# Fitting a minibinder to a DsrE/DsrF-like protein

A tryptophan, the only one in the target's sequence, sits on a loop at the binding site of this DsrE/DsrF-like family protein from Planctomycetia. The rest of the site mixes hydrophobic, polar and charged side chains, most on loops and some on helices. The binder is a helical protein of 73 residues.

Target sequence: MLFRVMFLATLLLPLAQSSARADDAKPAGDKQQVVVHLSHFTDDLHRCFMALKVANLMQEHGAEVTIFLDLEGVRLAERRQSLDLTWGPDSPTLSTHYDSFTEGGGKVVVCPHCAKSARIGDGALKRNAEIATMPSLGKMLMDADKIMDY

Starting binder sequence: QTVAEVEARAYQVLERFRRVAPEGEFQRFQRRLEAIRNQFRRQGEDDPQQQKQYIILLEGVIFSLEKDIAALQ

Folding the sequences together gives this model.
């Protein structure tokens, strides 16, 4: 008497859902939207250097970065203002950081109220700098994934 | 130009601005010049690179003051 019992063990493998990375799955076309906010200029040059350096760093890591200038910071964006300034020995100039940022596609956005108070018009701004409208500024801030304050 | 020459010019233009500007705007520029000078003192007044930067910052303030004087006249 031949008893043939073939049990095919069906591997009940759950579909591989071992990845805890679903929250990190941003579509390939969606860069991190980063706002670097800077309210200083000649009153605190160190903050200016940190803001520009962090903005460049975030771009190097694939973020879409906007520098938002208000208060004293609006003067940094004036076309006639030289940024041939250093912070510490062997430091690149602020102009080097600004040019690297804008050449990498970074944008500079100026507060409309602060620009008006400083008598700065659109034609008086540096490369890739523009005066926002209040609606566009609000949207930019609400859509940001990260906001860094300097 | 020397630090002393540019600094003297900055304060001369600030005095001209005081005569035409609202008090709040004058005080804002006065505080800006004080901040620039205080930073220069902290960085080292005898350092040629710091002197060059101080002149750059002072010239930026002079430009802004002259622009605003022209707009207020």
């Amino acid at each position: 008497m031949l008893f043939r019992v073939m049990f095919l063990a069906t591997l009940l493998l759950p579909l591989a859902q071992s990845s805890a990375r679903a929250d990190d799955a941003k579509p390939a076309g969606d860069k991190q939207q980063v706002v670097v906010h800077l309210s200083h200029f000649t009153d605190d040059l160190h903050r200016c250097f940190m803001a520009l350096k962090v903005a460049n760093l975030m771009q190097e890591h694939g973020a879409e970065v906007t520098i938002f200038l208000d208060l004293e910071g609006v003067r940094l964006a004036e076309r006639r203002q030289s940024l041939d300034l250093t912070w510490g020995p062997d430091s690149p100039t602020l102009s080097t950081h600004y040019d690297s940022f804008t050449e990498g596609g970074g944008k500079v956005v100026v507060c409309p109220h602060c620009a008006k108070s400083a008598r700065i018009g659109d034609g008086a701004l540096k490369r890739n700098a523009e005066i926002a409208t209040m609606p566009s500024l609000g949207k930019m801030l609400m859509d940001a994934d990260k906001i860094m304050d300097y | 130009q020397t630090v002393a020459e540019v600094e003297a010019r900055a304060y001369q233009v600030l005095e001209r601005f005081r005569r035409v500007a609202p008090e709040g705007e004058f005080q804002r520029f006065q505080r800006r010049l004080e901040a620039i000078r205080n930073q220069f003192r902290r960085q080292g007044e005898d350092d040629p690179q710091q002197q060059k930067q101080y002149i750059i910052l002072l010239e930026g303030v002079i430009f802004s003051l002259e622009k605003d004087i022209a707009a207020l006249q």

The starting design meets the target through its second and third helices. Near the tryptophan, Trp87, they lie against the target's Thr42, Leu45 and Leu85. They also reach a set of charged target residues that includes Glu72, Arg75, Asp84 and Arg119.

All structures here are computer predictions, and every effect is calculated from the modelled interface rather than measured. Each candidate carries a mutation in the binder and is compared with the template, meaning the best design so far.

## p.Lys67Arg

The mutation p.Lys67Arg, in helix 3, is predicted to boost binding. The original lysine hydrogen-bonds to the backbone of target Ala118 and Arg119, while lying near the like charge of target Arg75. Arginine keeps these relationships and adds a salt bridge to target Glu78. Its guanidinium group reaches farther and offers more hydrogen-bond donors than lysine's amine, which may explain the gain in this setting. This candidate becomes the template.

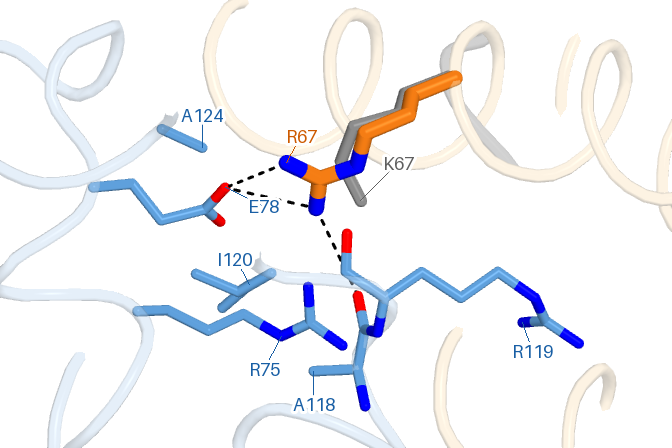
The p.Lys67Arg site with target Arg75, Glu78, Ala118 and Arg119; in the close-ups, the old side chain is gray, the new one orange and the target's residues blue. Throughout, dashed lines are the polar contacts of just the one model drawn; the text follows the consensus of the predictions, so the two can differ.

## p.Gln49Phe

With p.Gln49Phe, predicted binding is much weaker. Gln49, in helix 3, only grazes target Thr86, whereas phenylalanine packs against both Thr86 and Pro89. Added contact is therefore no guarantee of improvement. A bulky ring that cannot hydrogen-bond may be a poor partner for this polar stretch of loop, although the contacts alone do not explain so large a loss. The template keeps glutamine.

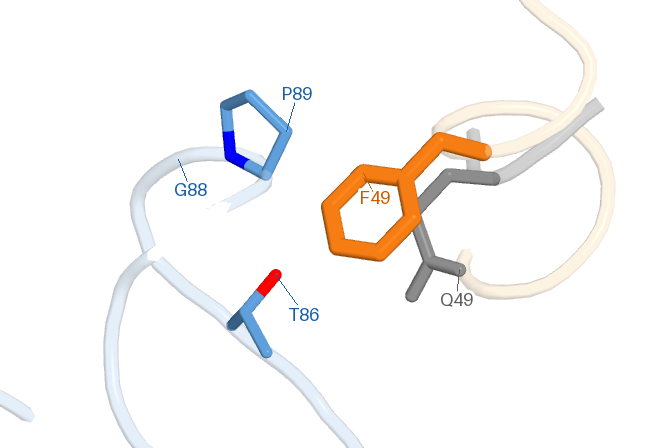
Close-up of p.Gln49Phe beside target Thr86, Gly88 and Pro89.

## p.Glu25Tyr

The p.Glu25Tyr candidate is expected to be a weaker binder. Glu25, in helix 2, forms a salt bridge with target Arg119, and tyrosine finds no stable contact with the target at all. Losing the charge pair with nothing in return is the likely cause, and the glutamate stays.

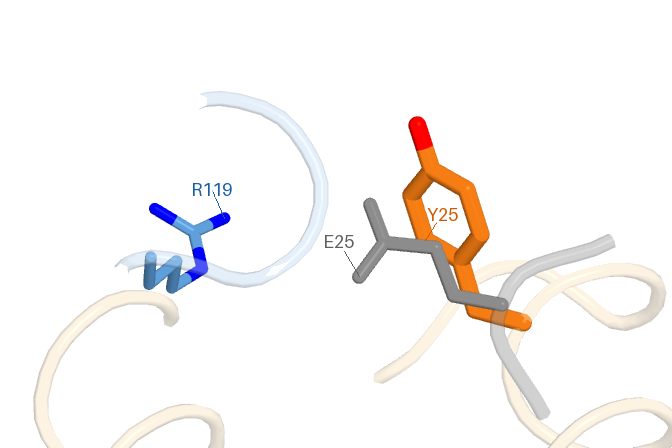
Close-up of p.Glu25Tyr with target Arg119.

## p.Leu57Trp

In helix 3, p.Leu57Trp is predicted to diminish binding. Leucine rests on target Leu85, while the larger indole also reaches Phe41, Thr42 and Leu45. Neighbouring binder residues change too: Arg32 now packs against target Thr42, and Gln39 loses its packing on target Leu45. The patch is largely hydrophobic, so the difficulty is probably size, with tryptophan making room at its neighbours' expense. Leu57 is retained.

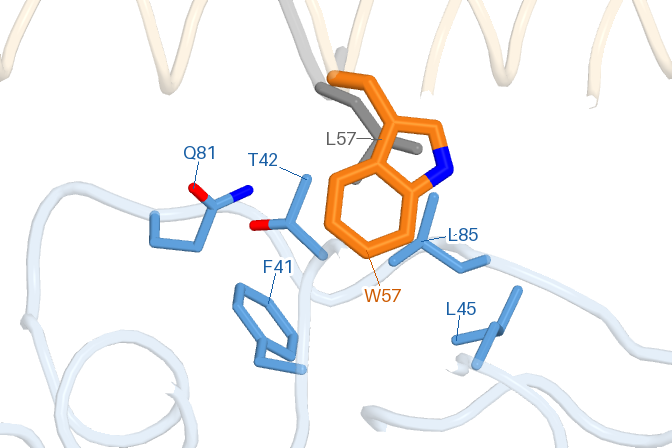
Close-up of p.Leu57Trp among target Phe41, Thr42, Leu45 and Leu85.

## p.Phe63His

The mutation p.Phe63His is predicted to be harmless, with no clear benefit. Phenylalanine at this helix 3 position packs against target Arg80, and histidine does the same. Flat rings commonly lie against arginine side chains, and a smaller, more polar ring appears sufficient here. The template is unchanged.

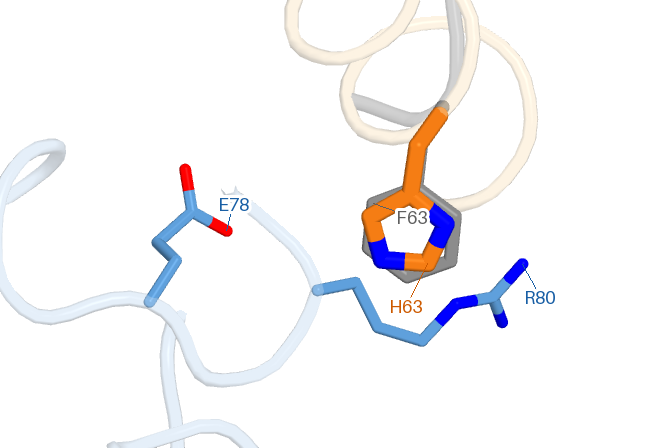
Close-up of p.Phe63His near target Glu78 and Arg80.

## p.Gln53Asn

Shortening a helix 3 side chain with p.Gln53Asn is predicted to be advantageous. Glutamine packs on target Leu85 and hydrogen-bonds to the backbone of target Thr86. Asparagine, one methylene shorter, preserves both interactions and also packs on target Leu45.

The effect extends to helix 2 of the binder. Gln39 gains hydrogen bonds to the backbone of target Thr42 and Leu45, and Arg32 gains packing against target Glu72. A plausible reading is that the shorter amide lets both helices settle more snugly without giving up the bond to the loop. This candidate, carrying p.Gln53Asn/p.Lys67Arg, becomes the template.

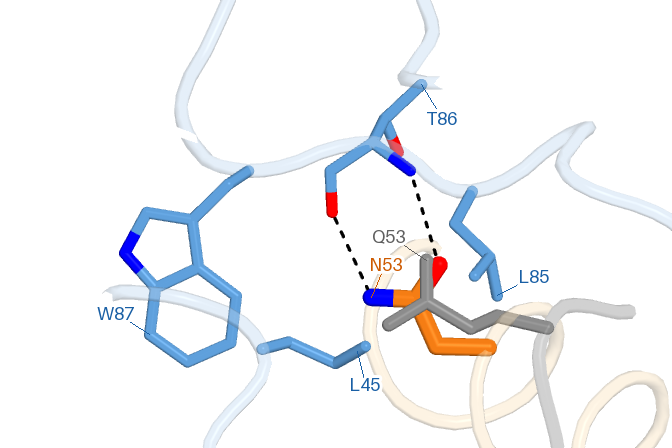
Close-up of p.Gln53Asn with target Leu45, Leu85, Thr86 and Trp87.

## p.Phe63Trp

Predicted binding is essentially unchanged by p.Phe63Trp. Tryptophan packs on target Arg80 just as phenylalanine does, and its extra surface finds no new partner. Rings of quite different size and polarity thus serve about equally, which suggests a loosely constrained contact. The template keeps Phe63.

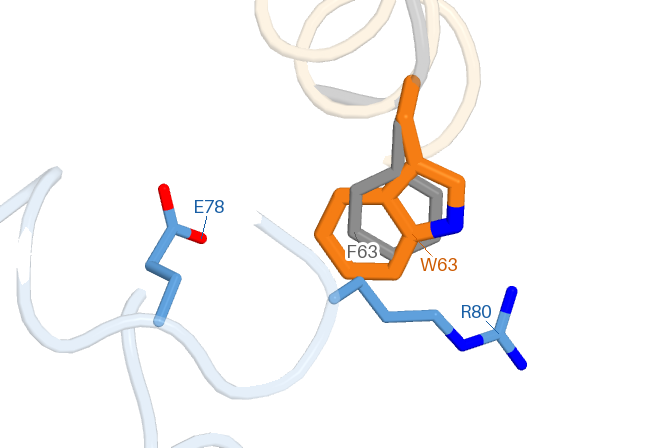
Close-up of p.Phe63Trp near target Glu78 and Arg80.

## p.Gln49Glu

The mutation p.Gln49Glu is predicted to be tolerated, leaving binding about level. In the current template, Gln49 engages the loop more fully than before: it packs on target Thr86, hydrogen-bonds to it and also bonds to the backbone of target Gly88. Glutamate keeps only the hydrogen bond to Thr86. Set beside the phenylalanine result, this suggests that a flexible polar side chain matters more than the exact contacts it makes. Gln49 remains.

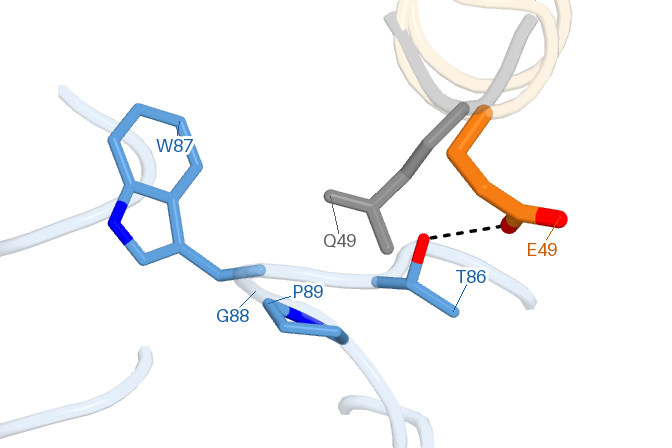
Close-up of p.Gln49Glu along the target loop from Thr86 to Pro89.

## p.Ser64Ala

Removing a hydroxyl with p.Ser64Ala is expected to make little difference to binding. Serine at this helix 3 position lightly brushes target Arg75 and Glu78, and alanine brushes only Arg75. Elsewhere in the binder, Arg32 loses its packing on target Glu72, and Gln49 loses its packing on target Thr86 and its bond to the Gly88 backbone. Neither those contacts nor the hydroxyl seem to be essential. The template stays as it is.

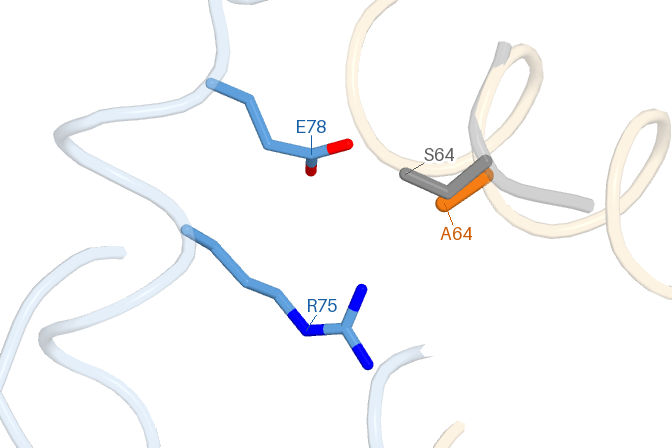
Close-up of p.Ser64Ala facing target Arg75 and Glu78.

## p.Ala35Asn

In helix 2, p.Ala35Asn is predicted to be neither helpful nor harmful. Alanine packs against target Asp43, and so does asparagine. An amide could in principle donate a hydrogen bond to the aspartate, but none appears in the model. There is evidently room for a slightly larger residue, with no reward for it, and Ala35 is kept.

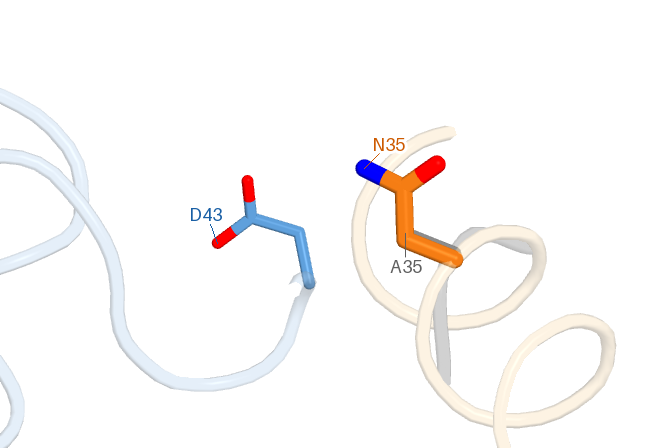
Close-up of p.Ala35Asn next to target Asp43.

## p.Ile56Leu

The p.Ile56Leu candidate is expected to bind about as well as the template. Isoleucine, in helix 3, lies across target Ser82, Asp84 and Leu85. Leucine keeps the packing on Asp84 and Leu85 and gives up Ser82, while its backbone forms a hydrogen bond to target Gln81. The two isomers have the same volume and similar hydrophobicity, which probably makes the trade an even one. The mutation is not carried forward.

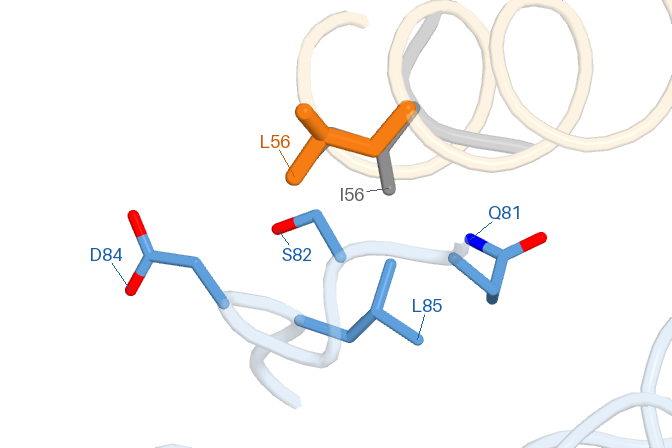
Close-up of p.Ile56Leu with target Gln81, Ser82, Asp84 and Leu85.

## p.Arg32Trp

The helix 2 mutation p.Arg32Trp is predicted to be damaging. Arg32 packs against target Glu72 and Arg75, forming a salt bridge with the former despite the like charge of the latter. Tryptophan still packs on Arg75, and it both packs on and hydrogen-bonds to target Thr42, but it no longer engages Glu72. The salt bridge appears to be worth more than the new contacts and the relief of charge repulsion combined. The template keeps Arg32.

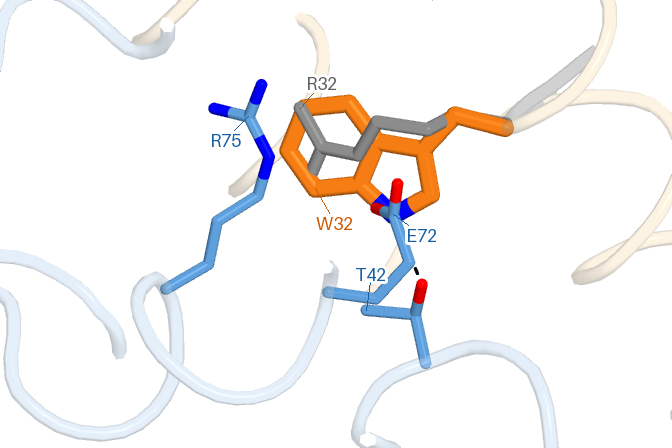
Close-up of p.Arg32Trp with target Thr42, Glu72 and Arg75.

## p.Leu72Phe

Near the end of helix 3, p.Leu72Phe is predicted to be harmless but no improvement. Leucine and phenylalanine both pack against target Arg119. Either can presumably supply a nonpolar surface for the long arginine side chain, and the ring adds no further partner. Leu72 stays in the binder.

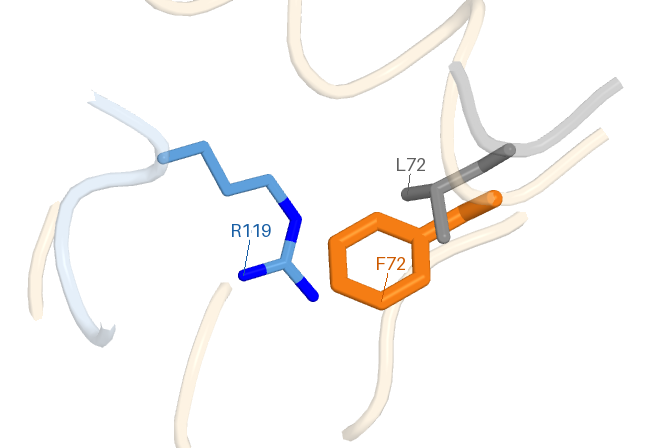
Close-up of p.Leu72Phe against target Arg119.

## p.Ile56Phe

Predicted binding is weaker with p.Ile56Phe. Like isoleucine, phenylalanine packs on target Ser82, Asp84 and Leu85, and it gains the backbone hydrogen bond to target Gln81 also seen with leucine. These contacts do not account for the loss. Since leucine is tolerated, one possibility is that a larger, rigid ring fits this loop less well than a branched aliphatic chain. Ile56 is retained.

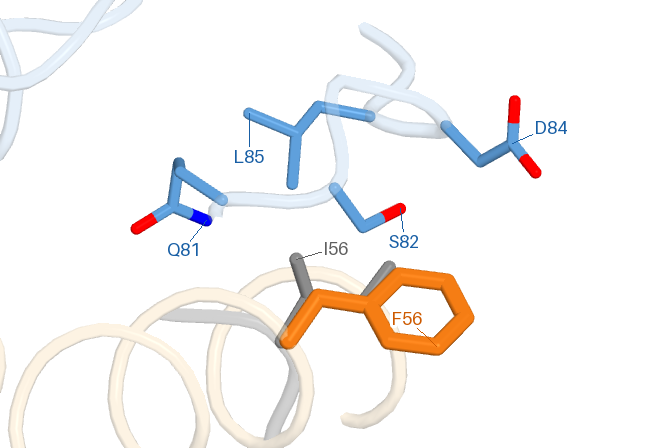
Close-up of p.Ile56Phe with target Gln81, Ser82, Asp84 and Leu85.

## p.Gln43Arg

Adding a charge to helix 2 with p.Gln43Arg leaves predicted binding much the same. Glutamine packs against target Trp87, and arginine takes over that contact, while binder Asn53 loses its packing on target Leu45. Arginine can interact favorably with an indole ring, but no net advantage emerges here. The template keeps Gln43.

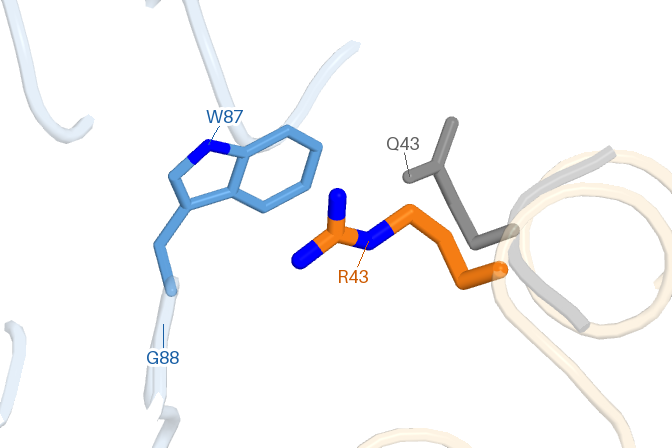
Close-up of p.Gln43Arg beside target Trp87 and Gly88.

## p.Gln50Tyr

The mutation p.Gln50Tyr is predicted to be tolerated, without a clear gain. Gln50, in helix 3, makes only glancing contact with target Trp87. Tyrosine instead forms a hydrogen bond to the backbone of target Gly88. Such a bond at the margin of an interface may do little more than replace one to water. The template is unchanged.

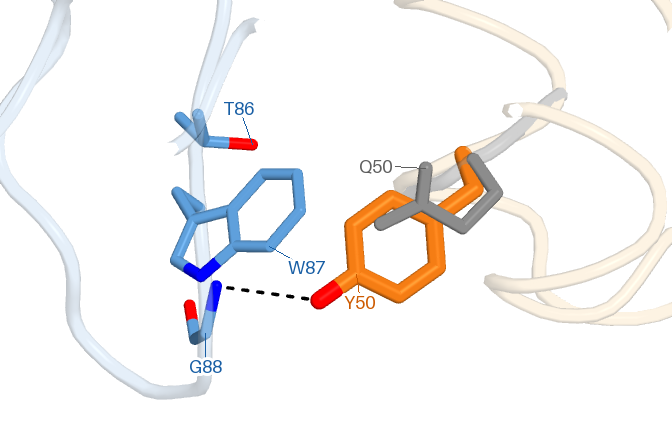
Close-up of p.Gln50Tyr near target Thr86, Trp87 and Gly88.

## p.Arg67Lys

Restoring the original residue with p.Arg67Lys is predicted to have little effect on binding. In this template, Arg67 forms a salt bridge with target Glu78 and hydrogen-bonds to the backbone of target Ala118, close to the like charge of Arg75. Lysine loses the salt bridge, but it avoids that close approach and bonds to the backbone of both Ala118 and Arg119.

The earlier advantage of arginine therefore does not reappear once the binder carries Asn53. It may depend on how the binder is seated, so the Glu78 salt bridge should not be treated as a requirement. With no clear gain from reverting, Arg67 stays.

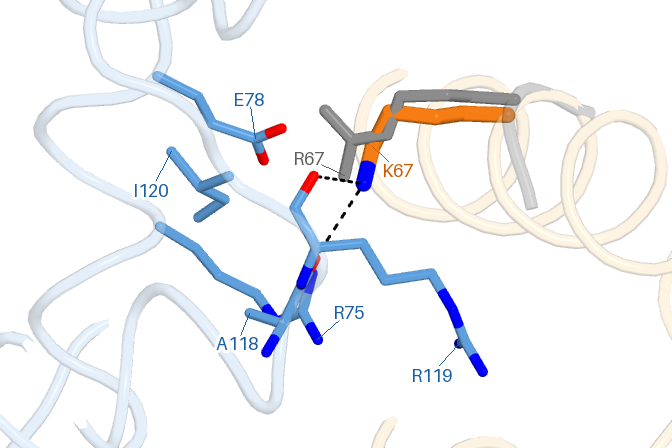
Close-up of p.Arg67Lys with target Arg75, Glu78, Ala118 and Arg119.

## The resulting design: p.Gln53Asn/p.Lys67Arg

The best design overall carries p.Gln53Asn/p.Lys67Arg. It is expected to be a much stronger binder than the starting design, and its interface is modelled with confidence.

Final binder sequence: QTVAEVEARAYQVLERFRRVAPEGEFQRFQRRLEAIRNQFRRQGEDDPQQQKNYIILLEGVIFSLERDIAALQ

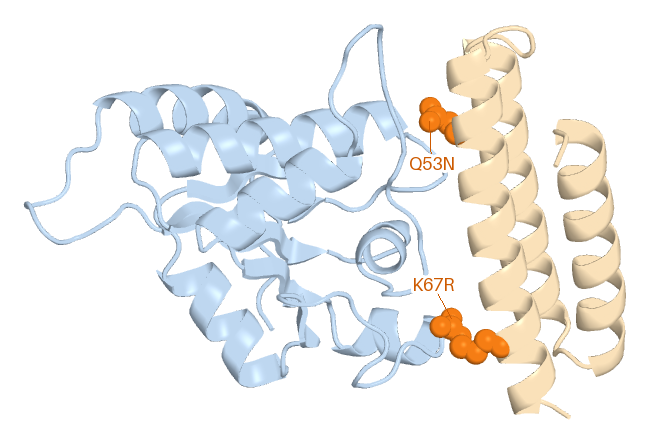
The whole final complex, with the target in pale blue, the binder in pale orange and the side chains that differ from the start as orange spheres.

## What this target wants from a binder

The predictions favor modestly sized side chains against the patch around target Leu45 and Leu85. Binder position 53 does best with the short amide of asparagine, which bonds to the target's Thr86 backbone, accompanied by backbone hydrogen bonds from binder Gln39. Position 56 suits isoleucine or leucine. Position 57 suits leucine, which in the final model reaches target Phe41, Thr42, Leu45 and Leu85 without the bulk of tryptophan.

Around this patch, the predictions favor keeping the charge pairs of binder Glu25 with target Arg119 and binder Arg32 with target Glu72. Binder Lys52 and Asp68 also form salt bridges, with target Asp84 and Arg119 respectively, but their importance is untested. Position 67 accepts arginine or lysine bonded to the target's Ala118 backbone, and position 49 accepts glutamine or glutamate beside target Thr86. Binder positions 35, 43, 50, 63, 64 and 72 tolerate the alternatives tried.

The main thing to avoid is a large aromatic residue in place of a charge pair or a compact contact. Such mutations weaken predicted binding at binder positions 25, 32, 56 and 57, and most severely at the polar position 49, even where the ring touches more of the target.